# Side-chain swaps in a minibinder against a deazaflavin-dependent oxidoreductase

The target is a nitroreductase family deazaflavin-dependent oxidoreductase from the Terrabacteria group, possibly a single domain of it.

Target sequence: MDRSVADALHRSQVIDLTTTGRRTGEPRRVEIFLHELDGQLFISGMPSPRKRAWLRNVEADPHVVVHLKGGVQADVAALARAVDDPQERRPLIEAAAARWGRTDVDLMMEQSPLIVLAPAG

Starting binder, 71 residues: MTPDEMAAAFIEEGALYRDEEEFQKFITEAKAFLMRKAAEAPSKDAAERYERAFSQLTDAQHFMLEKFEEQ

Co-folded model of the target and the binder:
């Protein structure tokens, strides 16, 4: 992966994420906020009892594309992994909560989506 | 109006759309507006509240698109 693309990728920013629809096999593209904490890329969201389609897609097929659309424009292949282990979830959920001024960390631990991303190139 | 109140208003208006293409145009413009407000914000805390509002719209957008698909 080009150094300038790698540097641009490792920032908290708005991106598009393409997943593979678990029922259709078709690409599904969504605009979403990418978080970065100490080199770890992750995506989360507000707590909800209803699971997001993009999360179900990642669980079925971990191959995703991150579309950078800021100063550096690039499509970056990545592997996504849903994070279910509470020890792994907590520091990332706390970072998202802090960023969003939320104090309901326990609810987010139970009901917020969380995937981590590893660039494939 | 606070960023959370802006998000709620955008979500309420978005729920009235019956056409997916018009909804996508509306919600995409609303999300762009919130990120512009985040970029212009006078503090890190204010910017992050606009990012929270953006994420709320992302969630609402996701659920609305599922609804359109079920029709």

The target's site combines strand residues (Val14, Arg28 and Val30 through Phe33), a loop and helix stretch from Met46 to Arg56, and another from Arg99 to Arg102. It mixes nonpolar side chains with many arginines, and the binder meets it mainly through helix 3.

All structures and outcomes here come from computational prediction, with nothing measured in the laboratory. Each mutant is made from the running best, initially the starting binder, and compared with it.

## Leucine in place of Arg52

What happens when this helix 3 arginine becomes nonpolar?

Result: The mutant is predicted to bind more weakly. The binder's Arg52 rests against target Trp100 and hydrogen-bonds to the backbone of Trp100 and Gly101. Leucine's side chain cannot make those bonds, which may be why no reliable complex emerges.

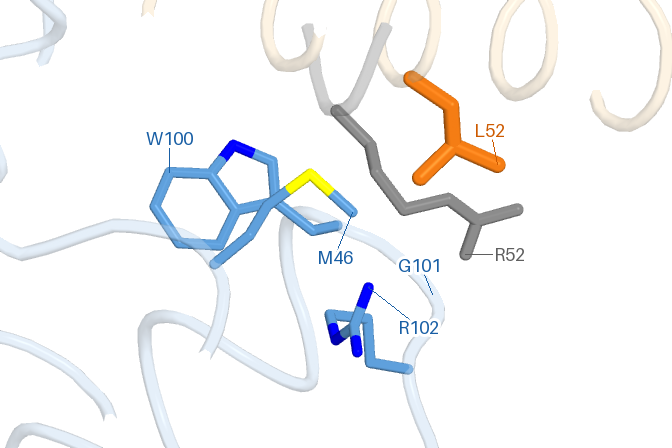
Leucine (orange) in place of Arg52 (gray), with target Met46, Trp100, Gly101 and Arg102 in blue. Each close-up shows one of several predicted models, with close polar atoms joined by dashes; the description keeps to bonds found in a majority of the models.

## Aspartate in place of Glu66

Does the length of this acidic side chain matter?

Result: Predicted binding weakens, and the binder's placement becomes uncertain. Glu66, late in helix 3, forms a salt bridge with target Arg56 and bonds to the backbone of target Ala53. Aspartate keeps the charge but may lack the reach.

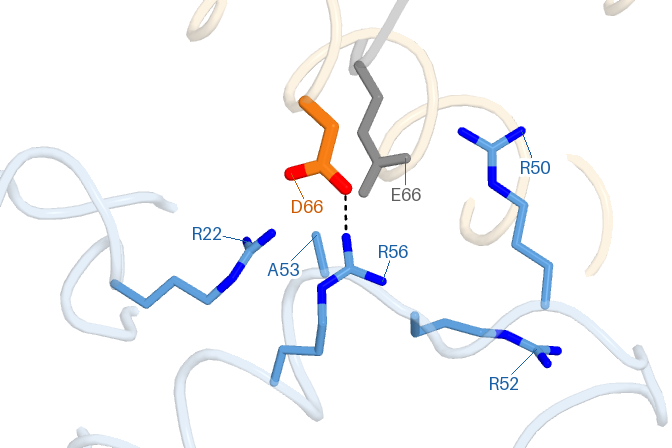
Aspartate in place of Glu66, near target Arg50, Ala53 and Arg56.

## Arginine in place of Phe54

How does a positive charge fare opposite the target's strands?

Result: Weaker binding is predicted, with no dependable pose. The binder's Phe54 lies against target Val14, Glu31 and Ile32, a largely nonpolar patch where burying a charge is probably costly.

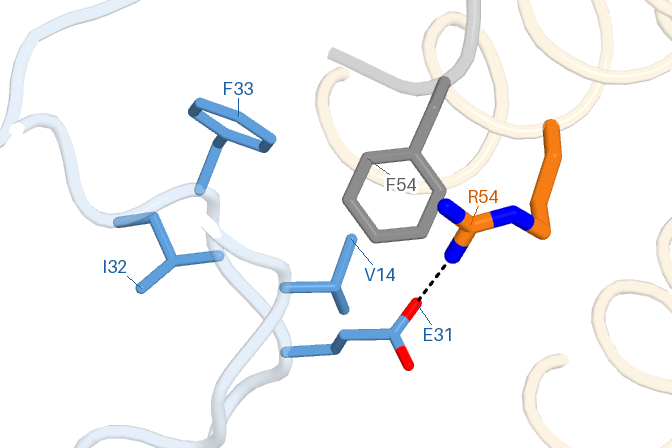
Arginine in place of Phe54, facing target Val14, Glu31, Ile32 and Phe33.

## Phenylalanine in place of Gln56

What does an aromatic ring do midway along helix 3?

Result: This mutant is expected to bind more weakly. Gln56 touches target Met46. Rings often pair well with methionine, but this complex is too uncertain to show what goes amiss.

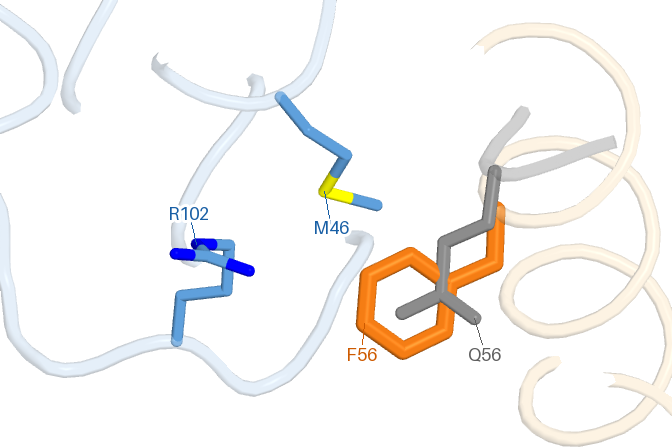
Phenylalanine in place of Gln56, with target Met46 and Arg102.

## Tyrosine in place of Thr58

What if this small helix 3 residue grows much larger?

Result: Modelled binding is weaker, and the binder finds no clear position. Thr58 sits against target Ile32, where there may be too little room for a ring.

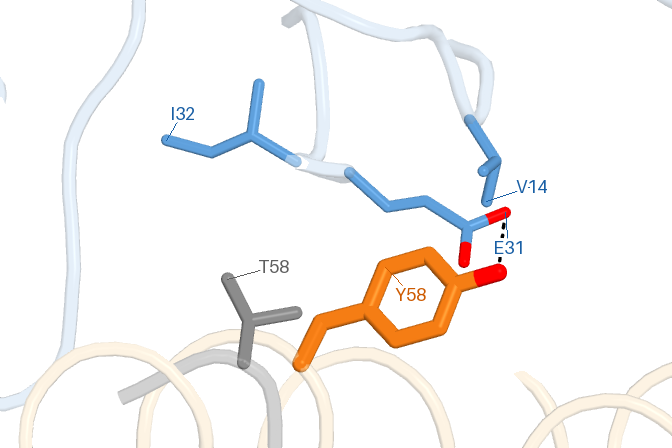
Tyrosine in place of Thr58, beside target Val14, Glu31 and Ile32.

## Lysine in place of Gln56

How does a flexible, basic side chain compare with glutamine?

Result: The prediction is for weaker binding, without a trustworthy structure. Both lysine and phenylalanine fall short, suggesting that a neutral, polar side chain of moderate size suits the spot beside target Met46.

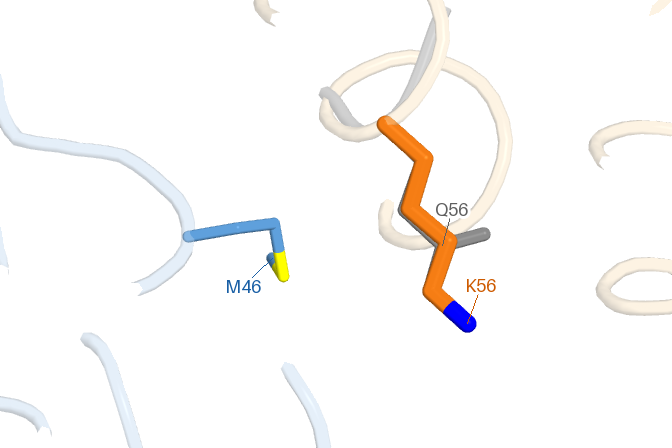
Lysine in place of Gln56, next to target Met46.

## Isoleucine in place of Asp59

What follows when this helix 3 acid becomes branched and nonpolar?

Result: The mutant is predicted to bind more weakly and cannot be placed reliably. Asp59 pairs with target Arg52 and hydrogen-bonds to the backbone of target Met46. Isoleucine's side chain can do neither, though that alone need not be the cause.

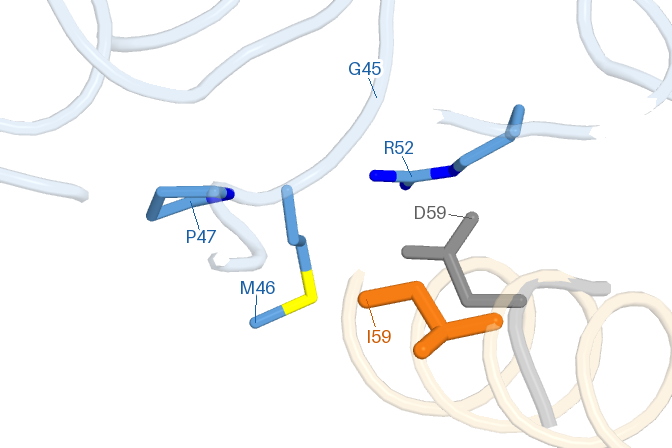
Isoleucine in place of Asp59, with target Gly45, Met46, Pro47 and Arg52.

## Phenylalanine in place of Ser55

How does the interface respond to added bulk here?

Result: Computed binding weakens, leaving no convincing arrangement. Ser55 on helix 3 already touches target Trp100, so a large ring may crowd the surfaces apart.

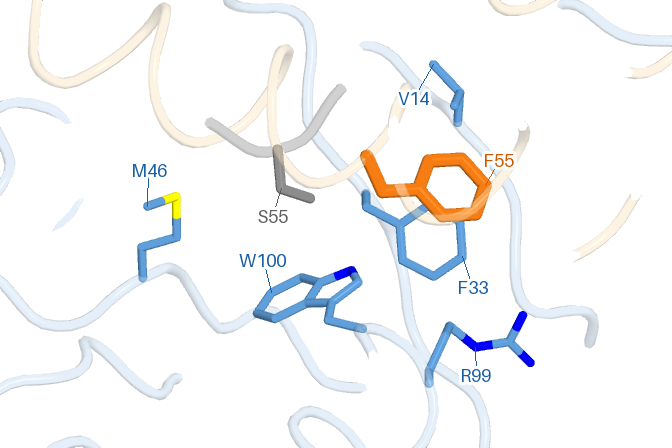
Phenylalanine in place of Ser55, among target Phe33, Met46, Arg99 and Trp100.

## Phenylalanine in place of Asp59

Can a flat ring stand in for the acid?

Result: Predicted binding is about the same, and the running best keeps Asp59. Phenylalanine trades the polar bonds for packing against target Met46, Ser48 and Arg52. Charge thus seems dispensable here if other contacts compensate, which isoleucine's shape may not allow.

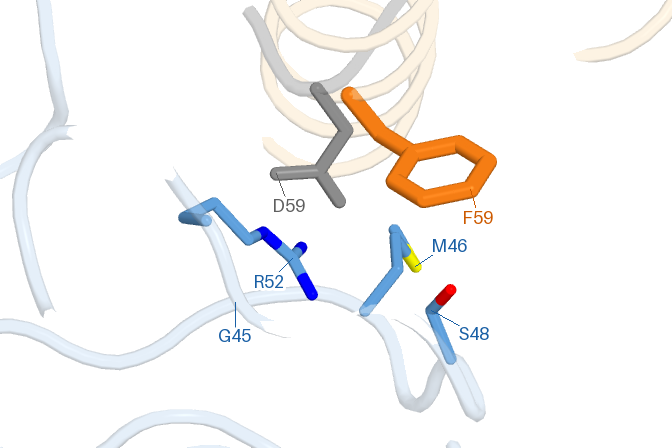
Phenylalanine in place of Asp59, near target Met46, Ser48 and Arg52.

## Glycine in place of Glu48

What comes of removing a side chain early in helix 3?

Result: The mutant is predicted to bind far more tightly and becomes the running best. Glu48 leans on target Arg99, whereas glycine only grazes Arg99 and Trp100. The binder's Arg52 gains contact with target Arg102, while Asp59 loses its bond to the target's Met46 backbone. Less bulk may let the helix settle better, though these contacts hardly explain so large a gain.

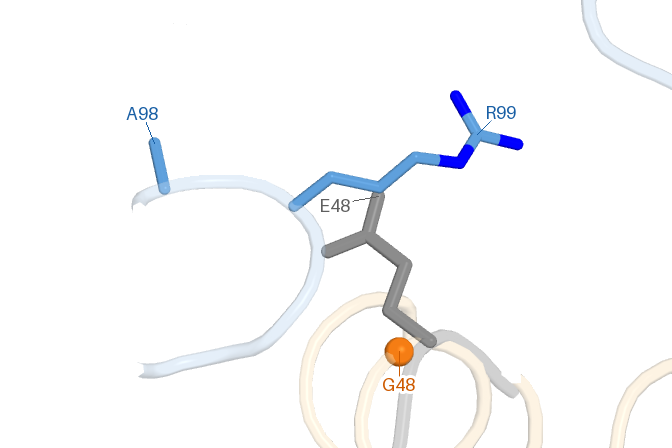
Glycine in place of Glu48, beside target Ala98 and Arg99.

## Methionine in place of Phe54

Is a flexible nonpolar chain equivalent to the ring?

Result: Far weaker binding is predicted. In the running best, Phe54 spans target Val14, Glu31, Ile32 and Phe33, but methionine reaches only Phe33. The binder's Lys31 loses its bond to the target's Glu31 backbone, and its His62 leaves target Arg52 and Ala53 for Val30. The broad ring probably helps seat the whole helix.

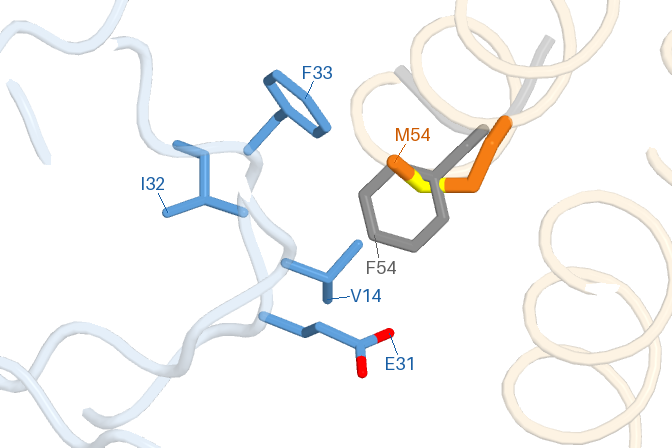
Methionine in place of Phe54, facing target Val14, Glu31, Ile32 and Phe33.

## Asparagine in place of Arg52

What does a short, neutral amide do at this binder position?

Result: Predicted binding tightens, and the swap joins the running best. Arginine sits close to the like-charged target Arg102. Asparagine hydrogen-bonds to that residue and still touches Trp100, plausibly replacing repulsion with attraction. The binder's Arg49 takes over the bonds to the backbone of target Trp100 and Gly101.

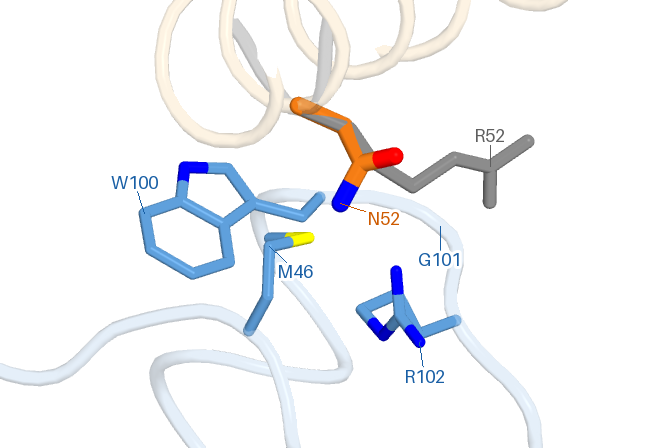
Asparagine in place of Arg52, with target Met46, Trp100, Gly101 and Arg102.

## Isoleucine in place of Asn52

Does a branched hydrocarbon serve as well as the amide?

Result: This mutant is expected to bind far more weakly, with no credible pose. Isoleucine cannot reproduce asparagine's hydrogen bond to target Arg102, a likely part of the loss.

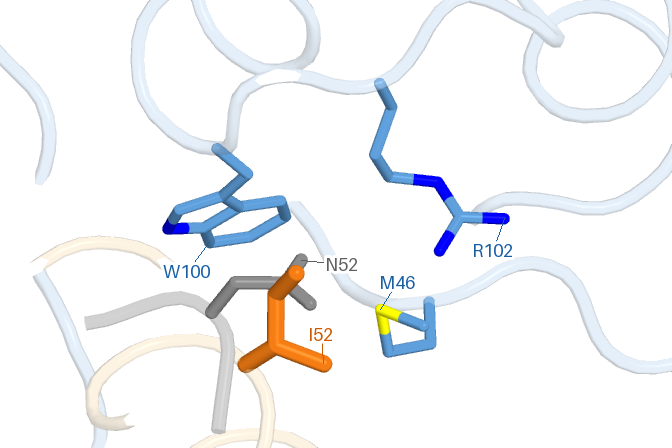
Isoleucine in place of Asn52, near target Met46, Trp100 and Arg102.

## Leucine in place of Asn52

What about leucine, which is closer to asparagine in shape?

Result: Modelled binding is again far weaker. Leucine fits against target Met46, Trp100 and Arg102 but makes no hydrogen bond. Taken together, the variants suggest that binder position 52 needs a polar group as well as packing.

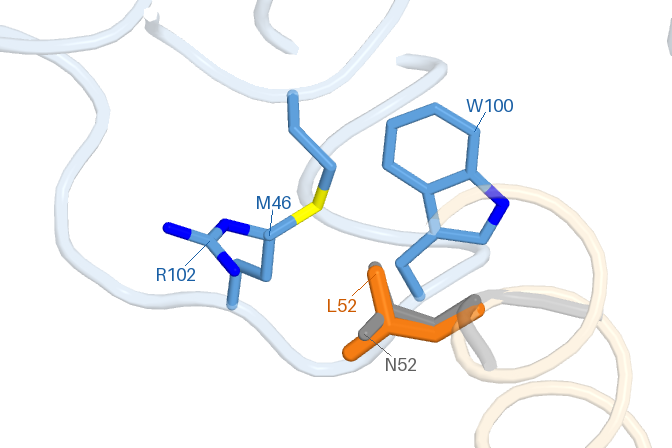
Leucine in place of Asn52, near target Met46, Trp100 and Arg102.

## Tyrosine in place of Glu69

What changes when an acid near the binder's end becomes aromatic?

Result: Predicted binding hardly moves, and Glu69 stays. The salt bridge to target Arg28 disappears and tyrosine finds no lasting partner, so this peripheral pair probably contributes little.

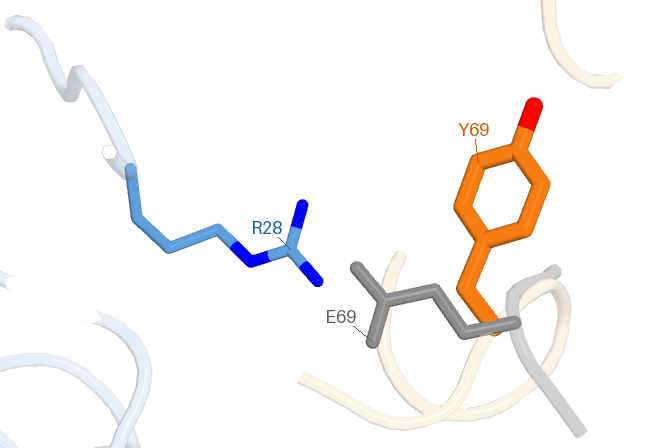
Tyrosine in place of Glu69, with target Arg28.

## Aspartate in place of His62

How does an extra negative charge on helix 3 fare?

Result: The mutant is predicted to bind more tightly and takes over as the running best. His62 only brushes target Trp54. Aspartate forms a salt bridge with target Arg50, contacts Arg52 and Ala53, and bonds to the Ala53 backbone, so a short acid seems well matched to this basic loop.

Elsewhere, the binder's Asp59 also engages target Arg50, and Thr58 bonds to the target's Glu31 backbone. In exchange, binder Lys31 loses its salt bridge and binder Glu66 its bond to Ala53.

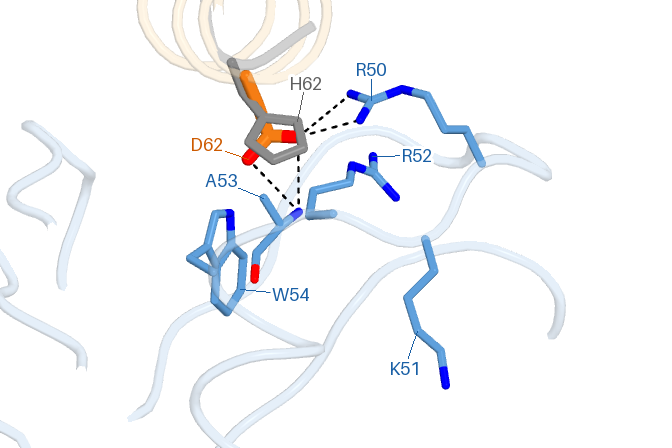
Aspartate in place of His62, alongside target Arg50, Arg52, Ala53 and Trp54.

## Glutamate in place of Asp59

Does lengthening this acid make a difference?

Result: Computed binding is essentially unchanged, so Asp59 remains. Glutamate keeps the salt bridge to target Arg50 and bonds to Ser48, but gives up the Arg52 salt bridge and Met46 contact. The binder's Thr58 also loses its hydrogen bond. Gains and losses appear to cancel.

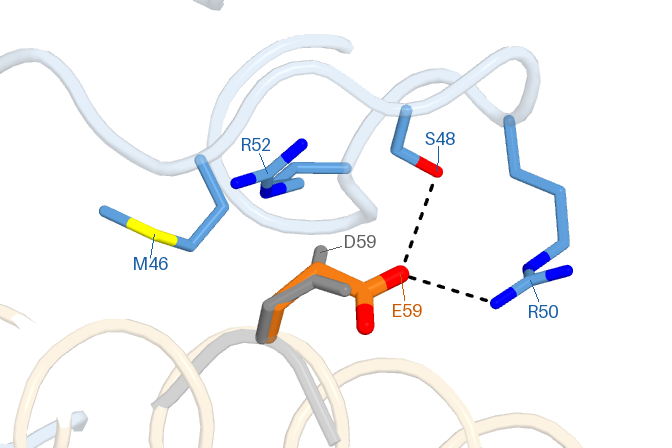
Glutamate in place of Asp59, with target Met46, Ser48, Arg50 and Arg52.

## Asparagine in place of Gln24

What is the effect of shortening an amide on helix 2?

Result: Predicted binding stays level, and the swap is not kept. Neither side chain makes persistent contact with the target, which likely explains the indifference.

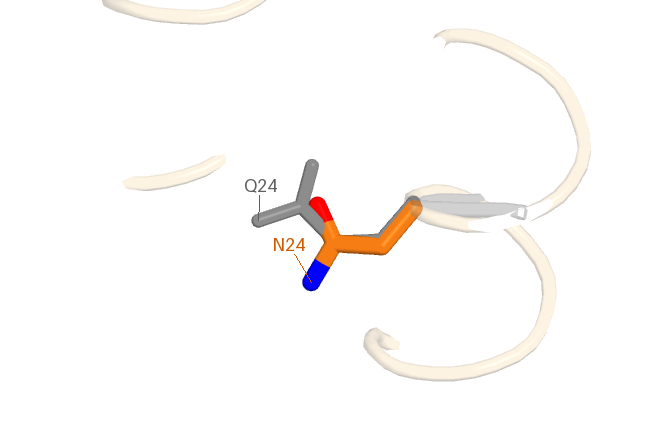
Asparagine in place of Gln24, with no target residue close enough to draw.

## Valine in place of Thr58

What if a methyl group replaces this threonine's hydroxyl?

Result: The mutant is expected to bind about as tightly, and Thr58 is retained. Valine still touches target Ile32 but loses the bond to the target's Glu31 backbone, while binder Lys31 regains its salt bridge with Glu31. Given the tyrosine result, size seems to matter more than the hydroxyl.

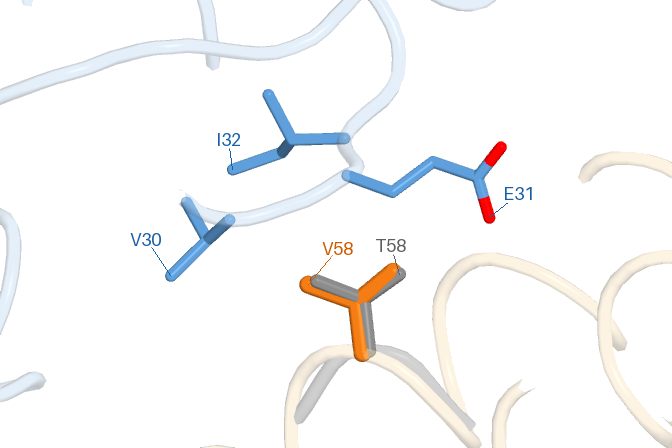
Valine in place of Thr58, beside target Val30, Glu31 and Ile32.

## The overall best design

The best design carries glycine in place of Glu48, asparagine in place of Arg52 and aspartate in place of His62. It is predicted to bind far more tightly than the starting binder, with a confidently modelled interface.

Final sequence: MTPDEMAAAFIEEGALYRDEEEFQKFITEAKAFLMRKAAEAPSKDAAGRYENAFSQLTDAQDFMLEKFEEQ

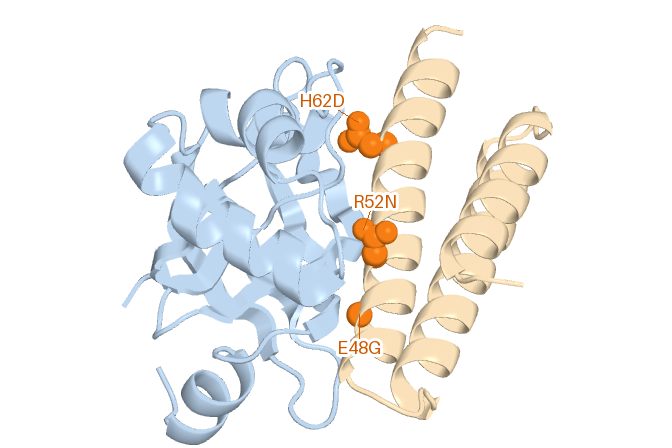
The final complex, with the target pale blue, the binder pale orange and the side chains that differ from the start as orange spheres.

## What does this target want from a binder?

The predictions favor a helix that lays phenylalanine at binder position 54 across target Val14, Ile32 and Phe33, with compact neighbors at 55 and 58 and glutamine at 56 against target Met46. Near the target's Arg99 to Arg102 stretch, they favor glycine at 48 and a neutral hydrogen-bonding residue at 52, with binder Arg49 holding the target backbone. Aspartate at 62 and glutamate at 66 complement target Arg50 and Arg56. Binder position 59 accepts either acid or phenylalanine, while 24 and 69 tolerate the swaps tried.

The predictions argue against replacing the ring at 54, placing leucine or isoleucine at 52, or adding large rings at 55, 56 or 58. They also disfavor lysine at 56, isoleucine at 59 and a shorter acid at 66.